The binder covers a mostly helical surface on a NifU N-terminal domain-containing protein (NIF system, FeS cluster assembly) from unclassified Chloroflexota. Nonpolar side chains lie at the center of this patch, with charged ones around them.

Target sequence: MPGETVRDDLEMEYVLELAAAFDKQMRGHVVQNPDITFEDSNPLCGDKFKVSLKLNEDGEIEDVGFTGRGCAISRASAMVLIDEIQGHSYKDVDEVTRDMLIDELGIEINSAVRLKCAGLALRTVKTGLQKSGYKVTNAEEEDWAETD

Starting binder, a 93-residue minibinder: SKLSPDADSSEEALEFLRKVIDQAMERVEEEFLKDFEDESEEEISEKFAEIILKEVLDFLEEEDVEVVGYSTEDIYLYIEYKVEKKLKELKQQ

Predicted starting complex, target first:
Amino acid sequence: MPGETVRDDLEMEYVLELAAAFDKQMRGHVVQNPDITFEDSNPLCGDKFKVSLKLNEDGEIEDVGFTGRGCAISRASAMVLIDEIQGHSYKDVDEVTRDMLIDELGIEINSAVRLKCAGLALRTVKTGLQKSGYKVTNAEEEDWAETD
Amino acid sequence: SKLSPDADSSEEALEFLRKVIDQAMERVEEEFLKDFEDESEEEISEKFAEIILKEVLDFLEEEDVEVVGYSTEDIYLYIEYKVEKKLKELKQQ
């Protein structure tokens, strides 16, 4: 990036803006009569999310809510994820990967801790769907192995 | 004193934070580079980020300013990212 070499830090500001937007959108947000409720955590960074999903009769995700605690990467990734899945079939969650979320954030992540932060919201949604009897694939099964 | 009064002013808060971090990095960079020629890249990154965070937090306290909407953890993540970028630029030289 010839014209942006020493000033690429604006991409992290985007992440921080998304994290703040997540906080604003999720504050006081209650999913009514959720079809899925699941809590997951990342012990490396202390992040913990509880997701609630409401599906309509066609299996489309009508509402998404998160509560808990997350670093800016976890919260920004969750915000991107909500945008990708709300209004779509729960089956479309199958096509979302951690790498896609990181690409949308536009930052480079080189730390195992920060990579797990980036994937927490997606893992929480996918695992929550699976445990509630909704079939989704485990495309990232290696990173999602039972390490809790 | 708060710099993000209406939550819709997050751009102003981040602009202020960016300026504070950049100033702290400039002050620390000269001393930092002089003292760390023999240390590993990981050790350098952590020490640099921690020193800059301290400078930023000290400045905010001295000015009696609170950056609403962004925790100390958020600020550290921003600093960590800028330090990693800076060290990669130096390695490419």

Helix 3 of the binder lies across target M12, L16 and I73, while helix 1 meets target E13 and E17. All structures and binding changes here come from computational modelling, not from measurement. Each variant is built on and compared with the template, the best design so far.

## Variant 1

L3E, K82R and E89N together are predicted to stabilize the complex. In helix 3, arginine keeps the lysine's packing and salt bridge with target D9, while binder K85 gains a salt bridge to target E108. Neither E3 nor N89 makes steady contact, and no single change can be credited. This variant becomes the template.

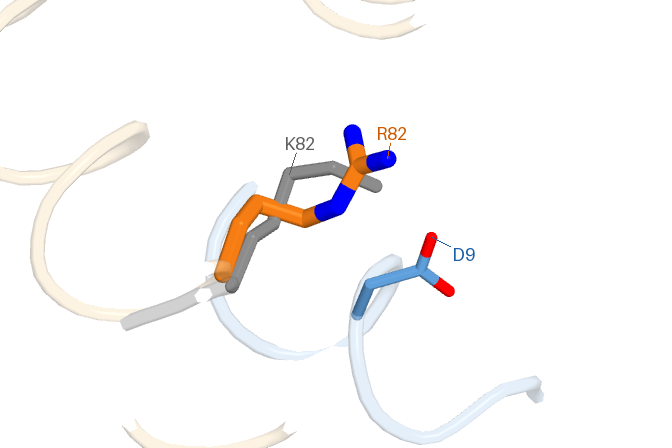
K82R beside target D9, with the old side chain gray, the new one orange and target residues blue. Here and below, any dashes link polar atoms that lie close in one sampled model; only those that persist from model to model count as bonds in the text.

## Variant 2

S10M, L77I and Y81N are predicted to destabilize the complex greatly. In helix 3, the small asparagine keeps target M12 but loses the tyrosine's hydrogen bond to E11 and its packing on E11 and I107, a likely cost. Binder I77 trades target A72 for C71, and M10 reaches target A20. The template stays.

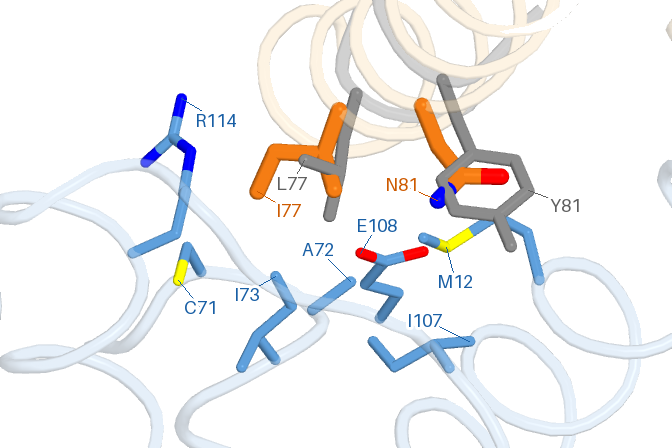
L77I and Y81N with target M12, C71, A72, I73, I107 and R114.

## Variant 3

With S10P, R18Q and E73D, the model predicts strong destabilization. In helix 1, R18 packs on target L10 and forms a salt bridge with E13; neutral glutamine offers only a hydrogen bond to E13. Binder P10 packs on target A20, and D73 has no steady partner. Losing the charge pair may matter.

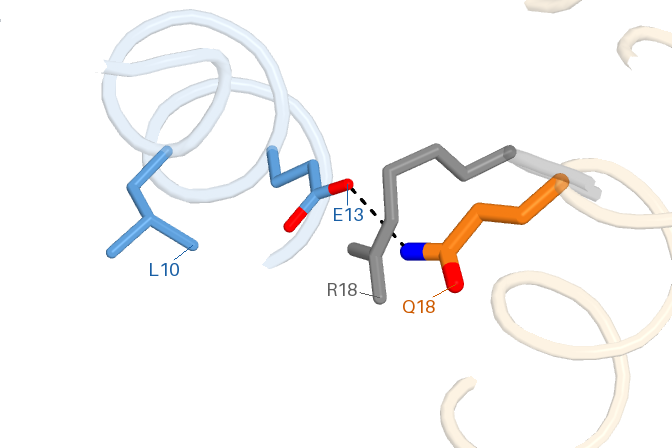
R18Q with target L10 and E13.

## Variant 4

E11P, L14S and Y78D are predicted to destabilize the complex severely. The model cannot place this binder reliably, so its new contacts are unknown. In the template, L14 rests on target E13, L16 and E17, and Y78 covers target M12, E13 and L16. Small polar replacements would plausibly leave that surface uncovered.

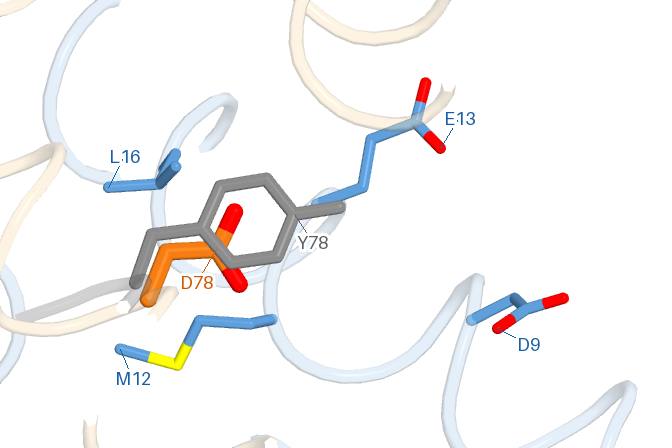
Y78D with target D9, M12, E13 and L16.

## Variant 5

For D35L, Y78R and K88E, the prediction is a much less stable complex, with no dependable binding arrangement. Arginine might complement target E13, but it lacks the ring that lies on M12 and L16. K88E also puts a negative charge where lysine pairs with target E108. Binder D35 has no steady contact to lose.

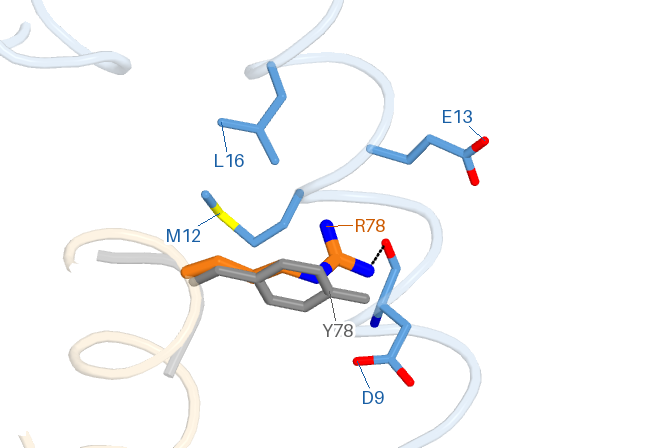
Y78R with target D9, M12, E13 and L16.

## Variant 6

Combining D74N, Y78Q and K88M is predicted to destabilize the complex heavily. The binder's placement is again uncertain. The changes remove the charges that pair with target R75 and E108, along with the ring at binder position 78, and any of these losses could contribute.

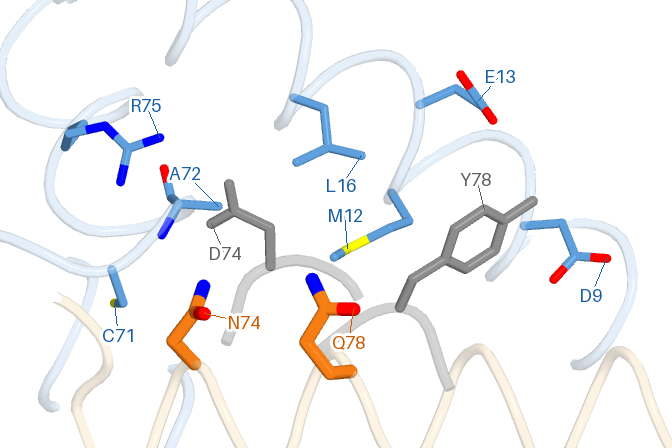
Y78Q and D74N with target M12, E13, L16 and R75.

## Variant 7

R18E, Y76D and L77Y bring a large predicted destabilization. Binder E18 finds a salt bridge with target R7 but sits near the like charges of D9 and E13. L77 nestles among target M12, A72, I73 and R114, whereas tyrosine only grazes A72, suggesting a poor fit. Binder D76 makes no lasting contact.

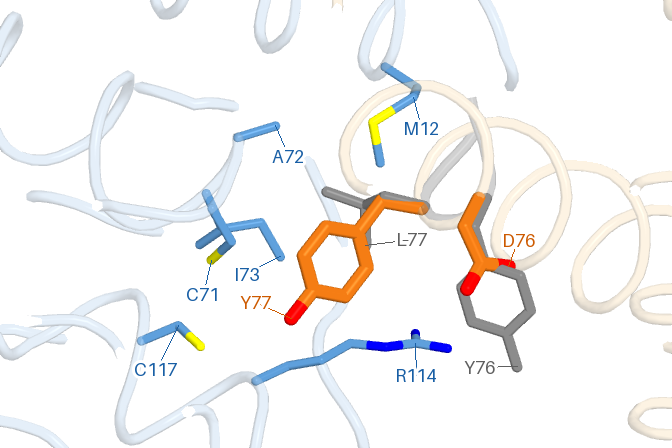
L77Y and Y76D with target M12, A72, I73 and R114.

## Variant 8

S10A, L14T and R18L, all in helix 1, are predicted to leave the complex far less stable. No trustworthy placement emerges. Threonine offers less nonpolar surface than L14 lays on target L16, and leucine cannot replace the salt bridge to target E13, so this helix probably loses much of its hold.

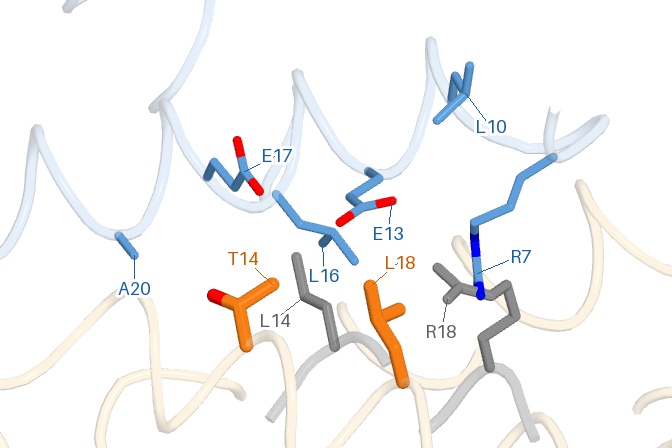
R18L and L14T with target L10, E13, L16 and E17.

## Variant 9

The model expects E11K, E73Y and L77F to destabilize the complex. Binder K11 packs on target E17 and Y73 on target C71, but F77 keeps only I73 of the leucine's neighbors. Like tyrosine, phenylalanine seems ill-shaped for this spot, and a new salt bridge from binder E84 to target R114 does not make up the difference.

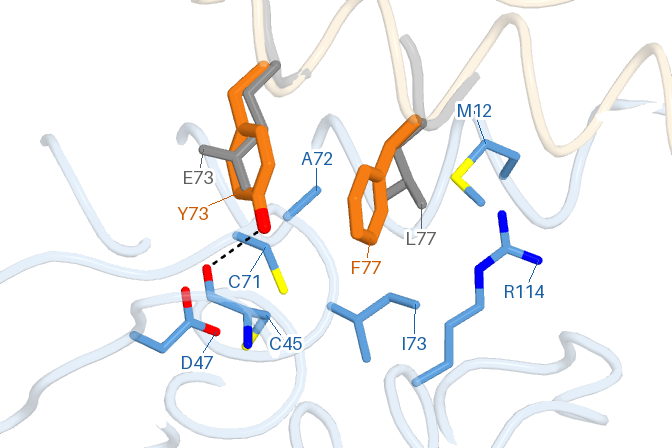
L77F and E73Y with target M12, C71, A72, I73 and R114.

## Variant 10

The model expects S10V, R27K and Y70F to stabilize the complex. Where serine only brushes target E17, valine packs on both E17 and A20. In the loop before helix 3, F70 keeps the tyrosine's packing on target L16 and A20, while binder K27 stays off the interface. Binder R18 now packs on target R7, and binder D22 forms a salt bridge with it.

The added packing may explain the gain, though no change is tested alone. All three carry forward into the new template.

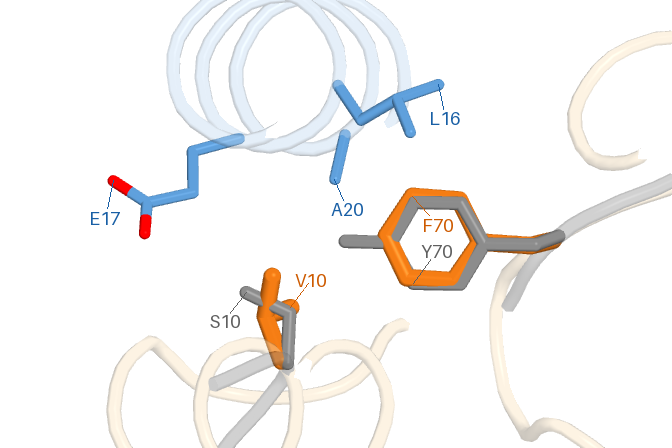
Y70F and S10V with target L16, E17 and A20.

## Variant 11

E11L, Y78A and K88H are predicted to destabilize the complex sharply. Alanine scarcely reaches target M12 and L16 and loses the hydrogen bond to E13, while histidine loses the salt bridge to target E108. E11L removes a like-charge pairing with target E17, but any relief appears to be outweighed.

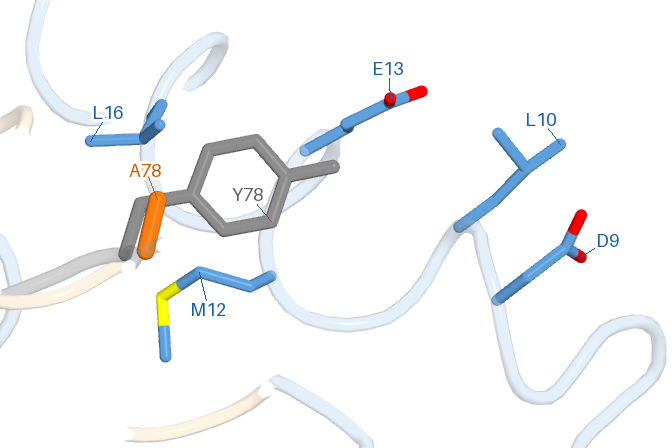
Y78A with target M12, E13 and L16.

## Variant 12

After F48L, E73D and R82K, the predicted complex is much less stable. The shorter D73 loses the glutamate's salt bridge to target R69 and its packing on C71, a plausible cause. Binder K82 still pairs with target D9. Position 48, in helix 2, does not contact the target, so any effect there would be indirect.

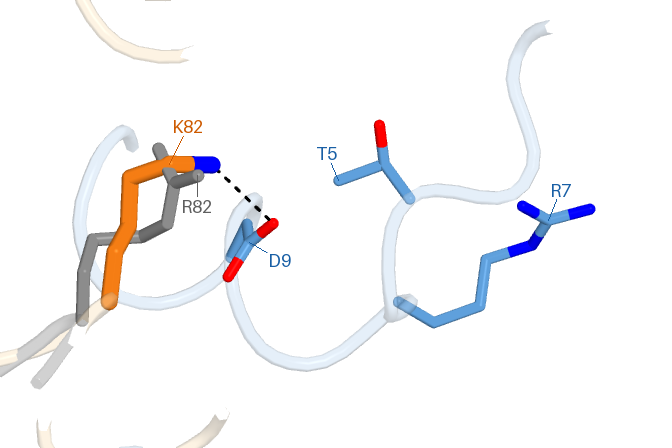
R82K with target T5, R7 and D9.

## Variant 13

S4W, Y78L and E80Q together are predicted to destabilize the complex. Binder L78 keeps target M12 and L16 but loses E13, and Q80 replaces a salt bridge to target R114 with a hydrogen bond. In the N-terminal loop, W4 spreads over target D23, K24 and R27, apparently without offsetting these losses.

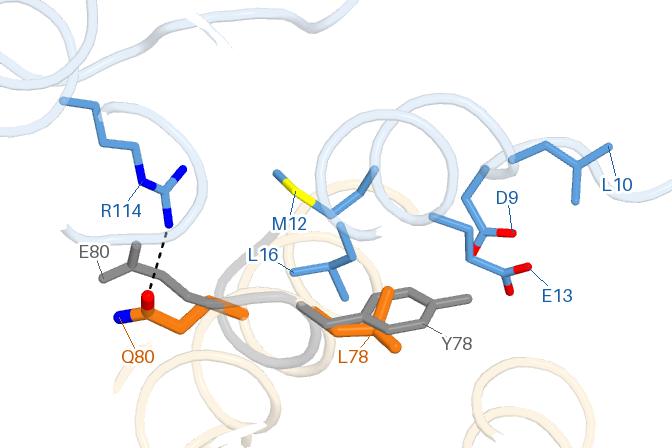
Y78L and E80Q with target M12, E13, L16 and R114.

## Variant 14

With D22W, Y78L and Y81W, the prediction is a less stable complex. Binder L78 and W81 preserve much of the packing, but the tyrosines' hydrogen bonds to target E13 and E11 disappear, suggesting that the hydroxyls contribute. Binder W22 gives up the salt bridge to target R7 and rests on M1.

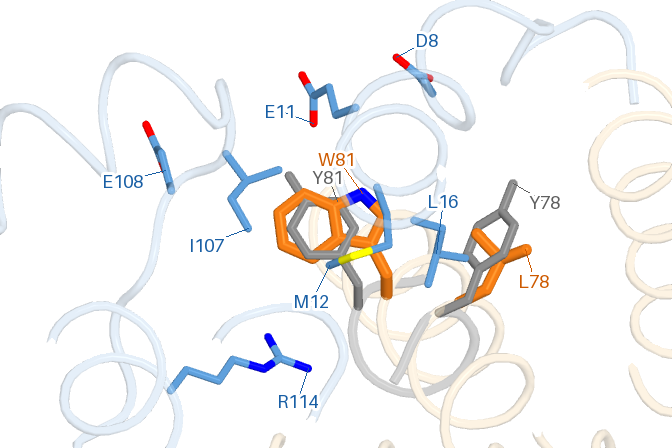
Y81W and Y78L with target E11, M12, L16 and I107.

## Variant 15

S4Y, V10I and R82D are predicted to destabilize the complex considerably. Binder D82 loses the salt bridge to target D9, as expected when a charge is reversed. Y4 loses the serine's contacts with target K24 and R27, and I10 keeps target A20 but not E17. Binder R18 also parts from target E13.

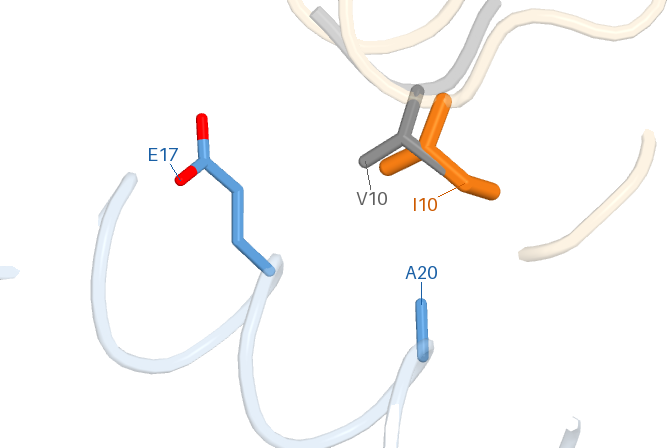
V10I with target E17 and A20.

## Variant 16

D6E, R18Y and E80T produce a large predicted destabilization. Binder Y18 packs on target R7 and hydrogen-bonds to the backbone of V6, but the salt bridge to E13 is gone. Binder T80 hardly reaches target R114, and E6 has no steady partner. The lost charge pairs are the likeliest explanation.

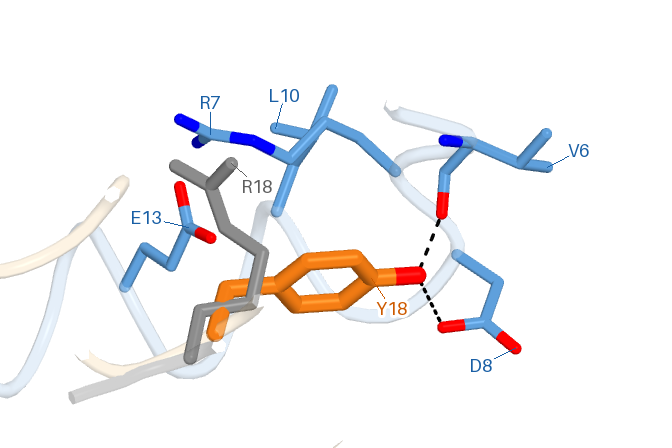
R18Y with target V6, R7, L10 and E13.

## The final design

The best design overall is variant 10, which carries L3E, S10V, R27K, Y70F, K82R and E89N. It is predicted to form a much more stable complex than the starting binder, and its interface is modelled with confidence.

Final sequence: SKESPDADSVEEALEFLRKVIDQAMEKVEEEFLKDFEDESEEEISEKFAEIILKEVLDFLEEEDVEVVGFSTEDIYLYIEYRVEKKLKNLKQQ

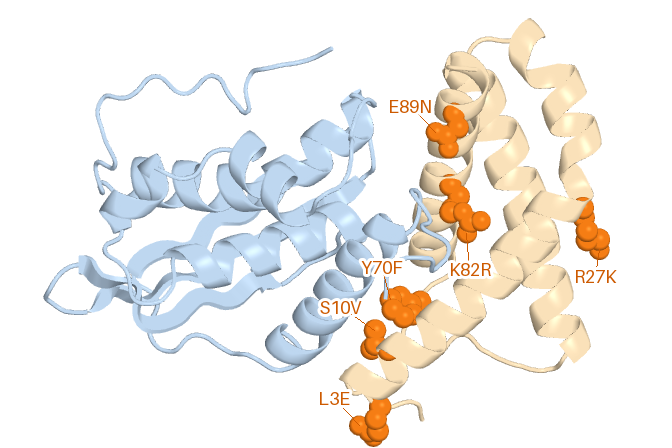
The final complex, with the target pale blue, the binder pale orange and side chains that differ from the start as orange spheres.

## What the target wants

The predictions favor a close-fitting nonpolar center, though every variant bundles changes, so single-position preferences are inferences. Binder position 77 suits leucine, set among target M12, A72, I73 and R114. Positions 78 and 81 suit tyrosine, whose ring covers target M12 and whose hydroxyl can reach target E13 or E11. Binder V10, L14 and F70 extend the packing over target L16, E17 and A20.

Around this center, the predictions favor complementary charges. Positive side chains at binder positions 18, 82, 85 and 88 meet target E13, D9, E11 and E108, respectively. Negative ones at 22, 73, 74 and 80 meet target R7, R69, R75 and R114.

The predictions disfavor aromatic rings at binder position 77, small or polar residues at 14, shortening E73, and removing or reversing the paired charges. Every variant that replaces Y78 or R18 is predicted to be less stable, with leucine the least costly substitute tried at 78.